Antibody Fv edits against a bacterial cyclophilin-like domain-containing protein

Target sequence: MIVTVNGHDLELELADNRSAQALVDLVGTEGLTLTMEDYGGFEKVGLLPQRLHADDEQITTGPGDVILYQGDKLAIYDGTNSWSFTRLGRITGVGEQELRQVLGPGDISATLRRSGTEG

Starting Fv, with heavy chain (HC) and light chain (LC) each numbered sequentially: VH: EVQLLESGGGVVQPGGSLRLSCAASGFTFSKYDMNWVRQAPGRGLEWVSAIIAIGGDTYYADSVKGRFTISRDNSKNTLYLQMNSLRAEDTAVYYCAKLEKGGFNDGGPNGLDYWGQGTLVTVSS VL: DIVMTQSPLSLPVTPGEPASISCRSSQSLLAEYGINWLDWYLQKPGQSPQLLIYLASNRASGVPDRFSGSGSGTDFTLKISRVEAEDVGVYYCMQTLEIPYTFGQGTRLEIK

Structure prediction before any mutation:
Amino acid sequence: MIVTVNGHDLELELADNRSAQALVDLVGTEGLTLTMEDYGGFEKVGLLPQRLHADDEQITTGPGDVILYQGDKLAIYDGTNSWSFTRLGRITGVGEQELRQVLGPGDISATLRRSGTEG
Amino acid sequence: EVQLLESGGGVVQPGGSLRLSCAASGFTFSKYDMNWVRQAPGRGLEWVSAIIAIGGDTYYADSVKGRFTISRDNSKNTLYLQMNSLRAEDTAVYYCAKLEKGGFNDGGPNGLDYWGQGTLVTVSS
Amino acid sequence: DIVMTQSPLSLPVTPGEPASISCRSSQSLLAEYGINWLDWYLQKPGQSPQLLIYLASNRASGVPDRFSGSGSGTDFTLKISRVEAEDVGVYYCMQTLEIPYTFGQGTRLEIK
Repeated sequence: MIVTVNGHDLELELADNRSAQALVDLVGTEGLTLTMEDYGGFEKVGLLPQRLHADDEQITTGPGDVILYQGDKLAIYDGTNSWSFTRLGRITGVGEQELRQVLGPGDISATLRRSGTEG
Repeated sequence: EVQLLESGGGVVQPGGSLRLSCAASGFTFSKYDMNWVRQAPGRGLEWVSAIIAIGGDTYYADSVKGRFTISRDNSKNTLYLQMNSLRAEDTAVYYCAKLEKGGFNDGGPNGLDYWGQGTLVTVSS
Repeated sequence: DIVMTQSPLSLPVTPGEPASISCRSSQSLLAEYGINWLDWYLQKPGQSPQLLIYLASNRASGVPDRFSGSGSGTDFTLKISRVEAEDVGVYYCMQTLEIPYTFGQGTRLEIK
């Protein structure tokens, strides 16, 4: 799956679970664009248009983690937290510092699309 | 500069109610989790309650569940604790505290990095 | 709930001498990425608590080099290499791995 933020395409390696599959299904062939708010400078959080299946566990997050929060929020991490979350995947192919620069300070717009859906 | 200022403490009878306030400044209040921590006279610290920035969910220690309600008004940069059905064991100084998250290994800070001065609640007959 | 146990509960020290405070948790605080969700606080007489050490070993801003934290899993230590008069107070460890957050009982450090 590809996540586009601030003009950069980031590879999202999905977790092998039902919640990650539900995200793939939600994104569909049309893609999904989210407005994501910055919280505390360590995560970007956006409300999903529908609730997804969640299997929450106590998780410590790190830079690049992509998380389902409470079934209806997508979070992209550039820092750490310890909370009850469902893991959706991890952004790969970039270092922690580059990821932080791409995400930047403040709120972002993120576009999710399935890999290989270019026309 | 981050500042937290509690108010609303006082003397109240058992079974009574009291509402604490915590005025915040020097940071974007709406973006941070906020906590209440209390300290009975001559005793240690006890976490009481938290309100989460995202979605506004609330959490409570078992000792106060069903009796205390944490809330926030982001337009006024103010945290609240509504305390009902008060008991003698609720007598304490109540602190509001800002929870910082996001540190990673040797990265930025984590923990209750800013505390107010506290407000005393005394529950006595 | 995670129970935090501190030792000793009272610690009289001579100025200039080292001090060591132990904190033990009822379950491991070690998580992903090697992170230990354990903080230390100091409450000086008549003051609010202040953050001293976060994530087991990182000094908070403005905390002198004589303070250090170490440990992992269930056993953590706060050390003061040379105690000064301003270090008097009660030291608390706290876990933030999971709700409810919990503190140790406190260690009262006093000048002998």

All structures and binding effects here were computed rather than measured, and they may be mistaken.

Step 1. LC I35→Q replaced a CDR-L1 isoleucine that rested against target T60 and T80. Predicted binding declined sharply from that of the starting design, and the edit was dropped. The variant had no reliable bound pose. A polar amide probably suited the threonines' methyl groups less well than a branched hydrocarbon.

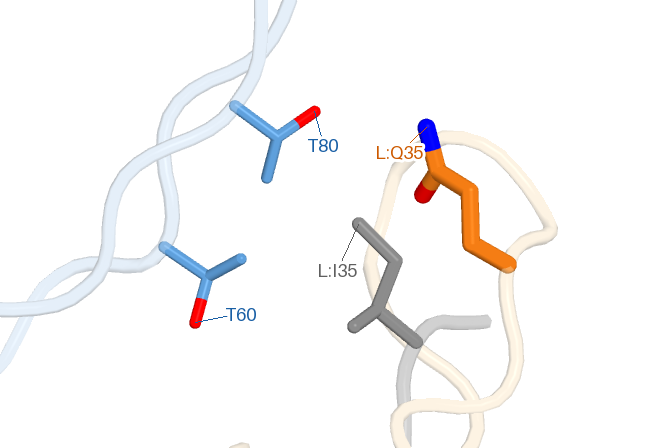
LC I35→Q beside target T60 and T80, with the old side chain gray, the new one orange and target residues blue. The close-ups each come from a single predicted structure, whose polar contacts are dashed; the text follows the consensus of the predictions, so the two can differ.

Step 2. LC E32→S/Y33→E changed two CDR-L1 neighbors. LC E32 lay against target T60, hydrogen-bonded to its backbone and formed a salt bridge with R87. LC Y33 covered target T60, T61 and G62 and hydrogen-bonded to D65 and R90. The pair was predicted to strongly disfavor complex formation and was discarded. The complex could not be modelled with confidence. Losing the salt bridge, losing the ring or placing an acid near target D65 could each have contributed.

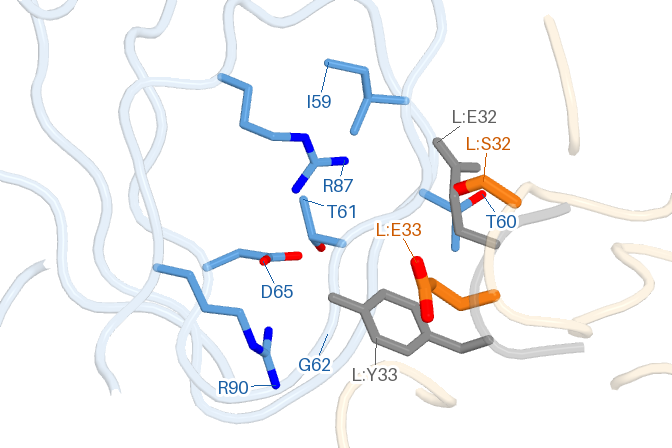
LC E32→S/Y33→E overlaid on the earlier pose, with target T60, D65, R87 and R90.

Step 3. HC I54→V/K101→R paired edits in CDR-H2 and CDR-H3. HC I54 sat among target Y39, V45, Y69 and K73, while HC K101 lay against target F42 and N81, hydrogen-bonding to the latter. The predicted result was a gain, making this the best design so far. Both new residues kept the same partners, and HC K31 acquired a salt bridge with target E37. A subtly better fit was plausible, but this step could not divide the credit.

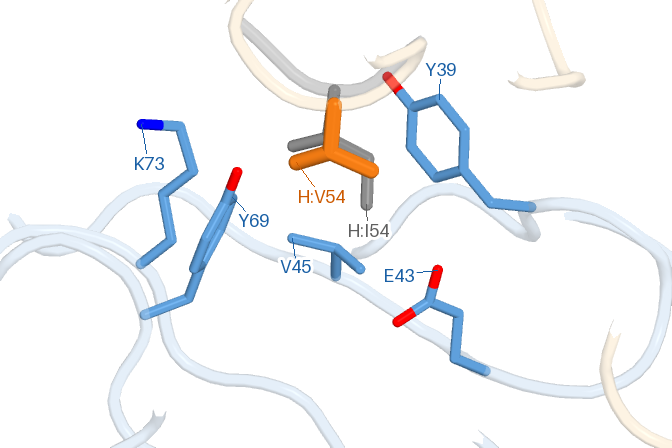
HC I54→V among target Y39, V45, Y69 and K73.

Step 4. LC Y33→F removed the hydroxyl from the tyrosine that hydrogen-bonded to target D65 and R90. The modelled interaction was weaker than in the best design so far, so tyrosine stayed. Phenylalanine packed against target T60, T61, G62 and R90 but made neither hydrogen bond, suggesting that the ring alone was not enough.

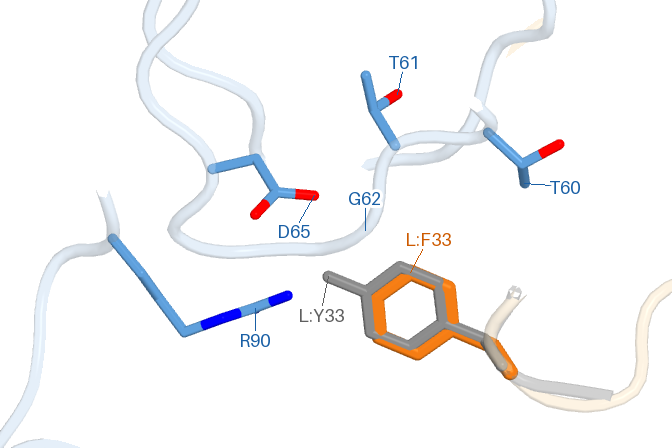
LC Y33→F with target T60, T61, G62, D65 and R90.

Step 5. LC Y101→G removed a CDR-L3 ring that only grazed target W83. The predicted advantage lay heavily with the best design so far, which was retained. Glycine made no lasting target contact, and HC R101 lost its packing on target F42 and N81. New contacts from HC K31 to target D107 and LC E98 to target Q58 did not compensate. The tyrosine may have supported the neighboring loops.

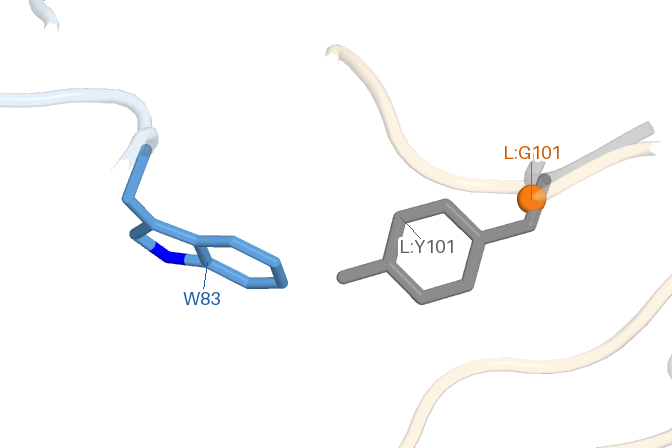
LC Y101→G near target W83.

Step 6. HC D57→Y/LC I35→K replaced an aspartate hydrogen-bonded to target Q70 and the isoleucine over target T60 and T80. Predicted binding fell steeply, and neither edit was kept. No dependable pose emerged. Lysine fitted the suspicion from step 1 that LC 35 disfavored polar groups, although the bulky tyrosine could also have interfered.

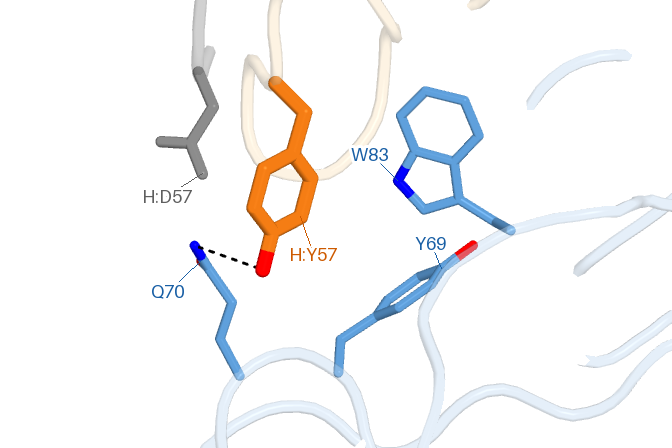
HC D57→Y with target Y69, Q70 and W83.

Step 7. HC G55→P/LC E32→I changed a CDR-H2 glycine that brushed target Q70 and K73, and the glutamate that engaged target T60 and R87. The pair was expected to make complex formation much less favorable and was set aside. The binding mode was left uncertain. Isoleucine could not form the salt bridge, and proline may have distorted its loop.

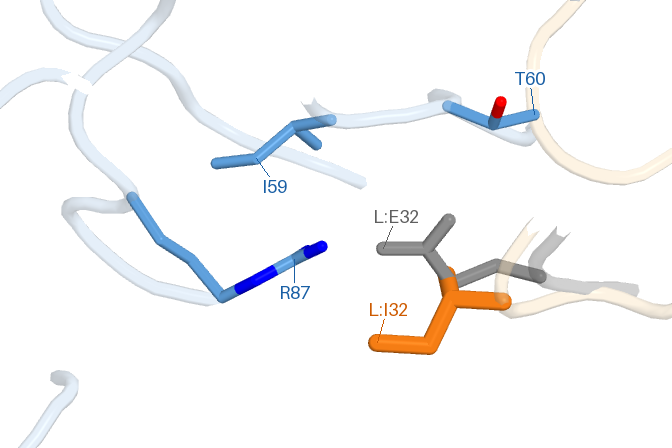
LC E32→I overlaid on the earlier pose, with target I59, T60 and R87.

Step 8. HC D57→S/LC Y33→W altered the hydrogen-bond partners of target Q70 and of target D65 and R90, respectively. The prediction was essentially no change, and the best design so far stood. Serine still bonded to target Q70. Tryptophan kept the bond to target D65, lost the one to R90 and extended its packing to P63 and R90. The HC V54 backbone also gained a bond to target Y69. Both replacements probably preserved enough of the original chemistry, though opposing effects could have cancelled.

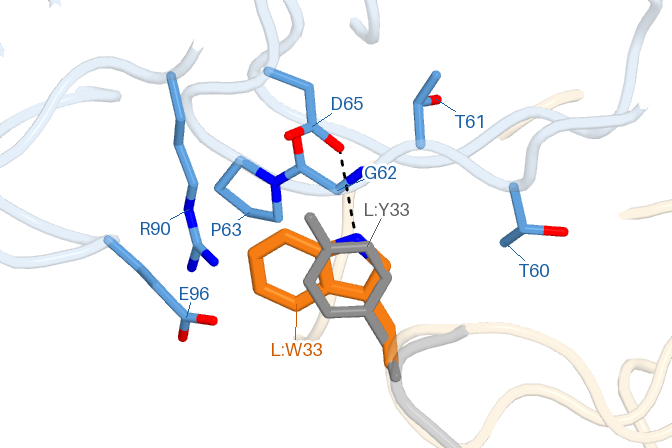
LC Y33→W with target T60, T61, G62, P63, D65 and R90.

Step 9. HC V54→I restored the original residue among target Y39, V45, Y69 and K73, leaving HC R101 in place. The computed interaction became weaker, so valine stayed. Isoleucine touched the same four residues, but the salt bridge from HC K31 to target E37 disappeared. This reversal showed that valine mattered in its own right, perhaps because the site was tight for an extra carbon.

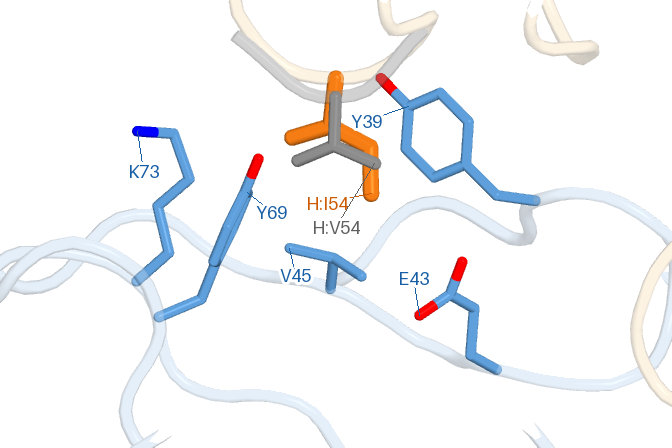
HC V54→I among target Y39, V45, Y69 and K73.

Step 10. HC G55→W/LC W37→L replaced the glycine near target Q70 and K73 and a CDR-L1 tryptophan that hydrogen-bonded to target T60 and covered T60, T80, N81 and S82. The best design so far held a wide predicted advantage and was kept. Leucine only skimmed target T60 and S82, and LC Y33 lost its packing on T60 while gaining some on R90. HC W55 took over target Y69 and K73 from HC V54. Either the lost ring or the added bulk could have been responsible.

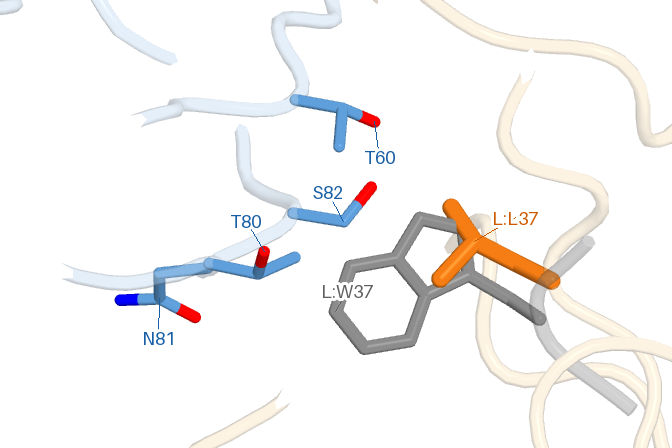
LC W37→L with target T60, T80, N81 and S82.

Step 11. HC S30→N changed a CDR-H1 serine in marginal contact with target Y39. Predicted binding held about steady, and the edit was not adopted. Asparagine remained just as peripheral. The salt bridge from HC K31 to target E37 vanished again, suggesting that its loss alone had not explained step 9.

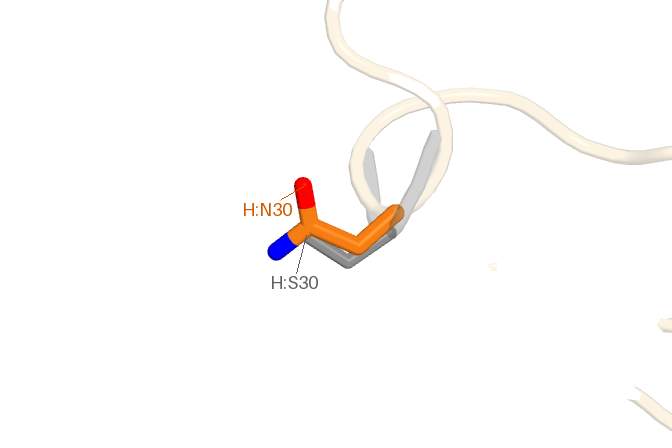
HC S30→N, with no target residue close enough to be drawn.

Step 12. LC Y33→G/L97→F removed the ring over target T60, T61 and G62 and enlarged a CDR-L3 leucine whose backbone hydrogen-bonded to target Q58 and S82. The combination was predicted to hinder complex formation severely and was rejected. It yielded no trustworthy pose. Glycine could supply neither the tyrosine's packing nor its hydrogen bonds, a plausible cause, but the phenylalanine's share was unknown.

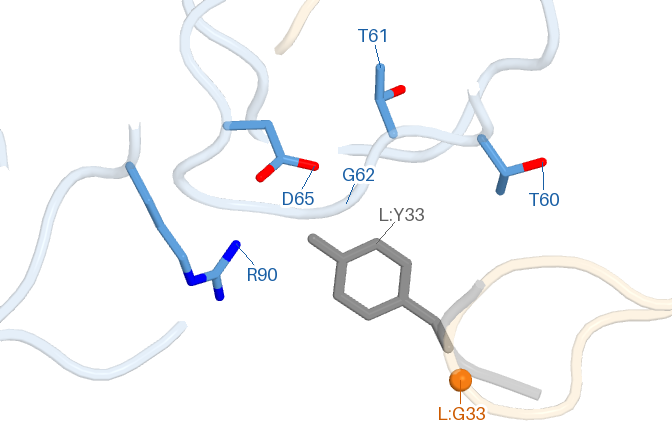
LC Y33→G overlaid on the earlier pose, with target T60, T61, G62, D65 and R90.

Step 13. LC I35→V shortened the side chain lying on target T60 and T80. The predicted result was little change, and isoleucine stayed. Valine kept only the contact with target T60. Given the glutamine and lysine variants, nonpolar character seemed more important here than reaching target T80.

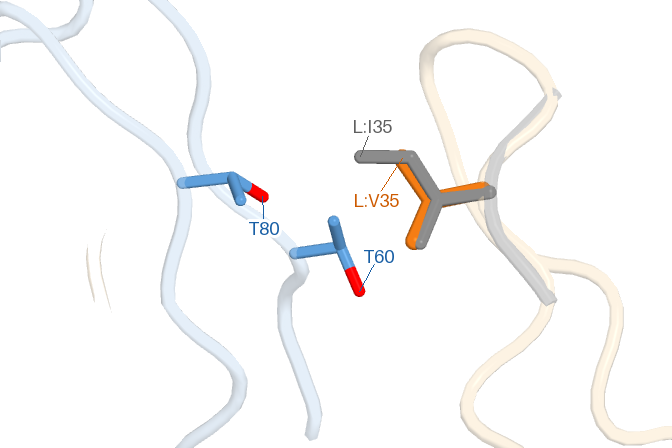
LC I35→V beside target T60 and T80.

Step 14. HC F104→G removed a CDR-H3 ring that rested on target T80 in the best design so far. The modelled interaction became stronger, and the edit was carried forward. Glycine made only a glancing contact with target R100, so direct contacts did not explain the gain. The ring had lain on target G62, P63 and E96 in the starting design and may have lacked a settled site, while glycine may have let the loop fit better.

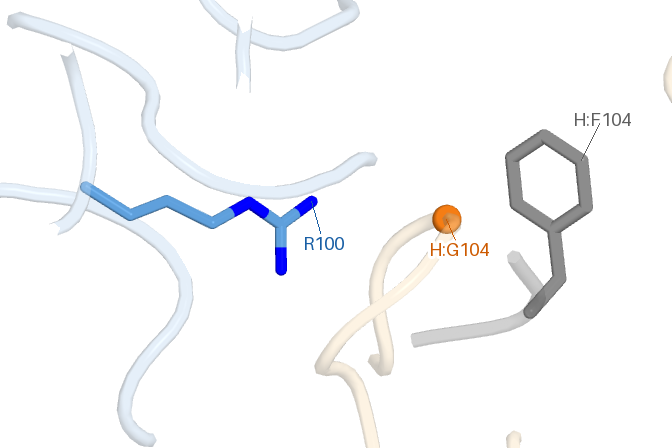
HC F104→G near target R100, with the old binder overlaid on the new pose.

Step 15. HC D113→H/LC T96→N changed a CDR-H3 aspartate with no persistent target contact and a CDR-L3 threonine that grazed target S82. The predicted advantage went to the variant, and both edits were kept. Neither new residue added a contact. However, HC N105 now packed on target G104 and P105, and HC N110 hydrogen-bonded to the backbone of target T80. This suggested an indirect reshaping of CDR-H3, which could not be assigned to either edit.

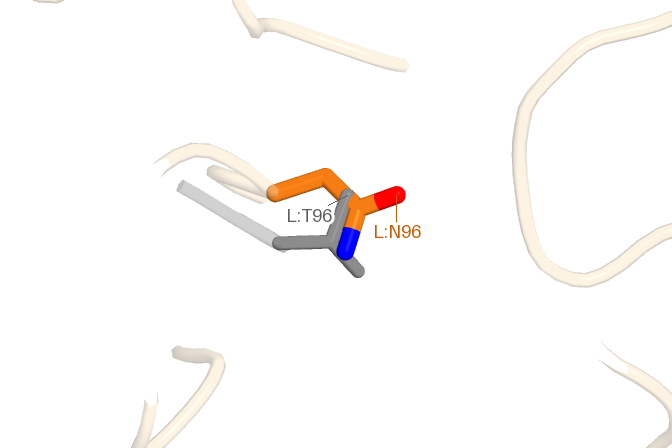
LC T96→N, with no target residue close enough to be drawn.

The best design overall carried HC I54→V/K101→R/F104→G/D113→H and LC T96→N. It had a confidently modelled interface and was predicted to bind far better than the starting design.

Final sequence: VH: EVQLLESGGGVVQPGGSLRLSCAASGFTFSKYDMNWVRQAPGRGLEWVSAIIAVGGDTYYADSVKGRFTISRDNSKNTLYLQMNSLRAEDTAVYYCAKLERGGGNDGGPNGLHYWGQGTLVTVSS VL: DIVMTQSPLSLPVTPGEPASISCRSSQSLLAEYGINWLDWYLQKPGQSPQLLIYLASNRASGVPDRFSGSGSGTDFTLKISRVEAEDVGVYYCMQNLEIPYTFGQGTRLEIK

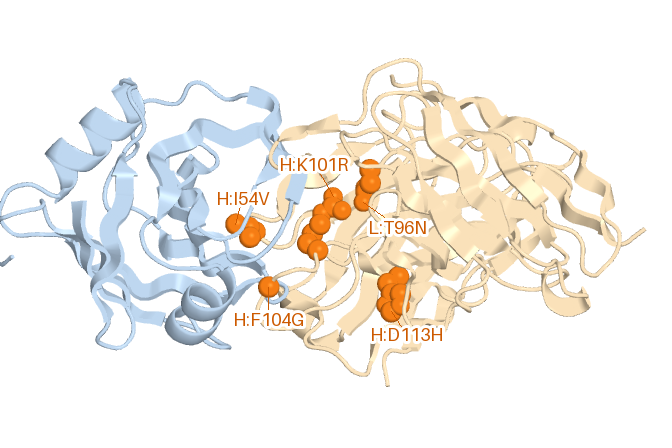
The final complex, with the target pale blue, the binder pale orange and side chains that differ from the start as orange spheres.

The predictions favored preserving CDR-L1 around target T60. That meant a ring able to hydrogen-bond to target D65 at LC 33 and a branched nonpolar residue at LC 35. It probably also meant glutamate at LC 32, facing target R87, and tryptophan at LC 37, although those two were only changed in pairs. HC I52, HC Y59 and LC I99 packed on target W83 but were never varied.

On the HC, the predictions favored valine over isoleucine at 54 and glycine over phenylalanine at 104. HC R101 lay on target F42 and N81, and the following stretch of CDR-H3 hydrogen-bonded to target G41, D78, T80, R100 and G104, largely through backbone atoms. HC H113 and LC N96 were supported only together.

The predictions argued against polar residues at LC 35, losing the ring or its hydrogen bonding at LC 33, and stripping LC Y101 despite its slight target contact. Proline or tryptophan at HC 55 also warranted caution, though neither was tried alone.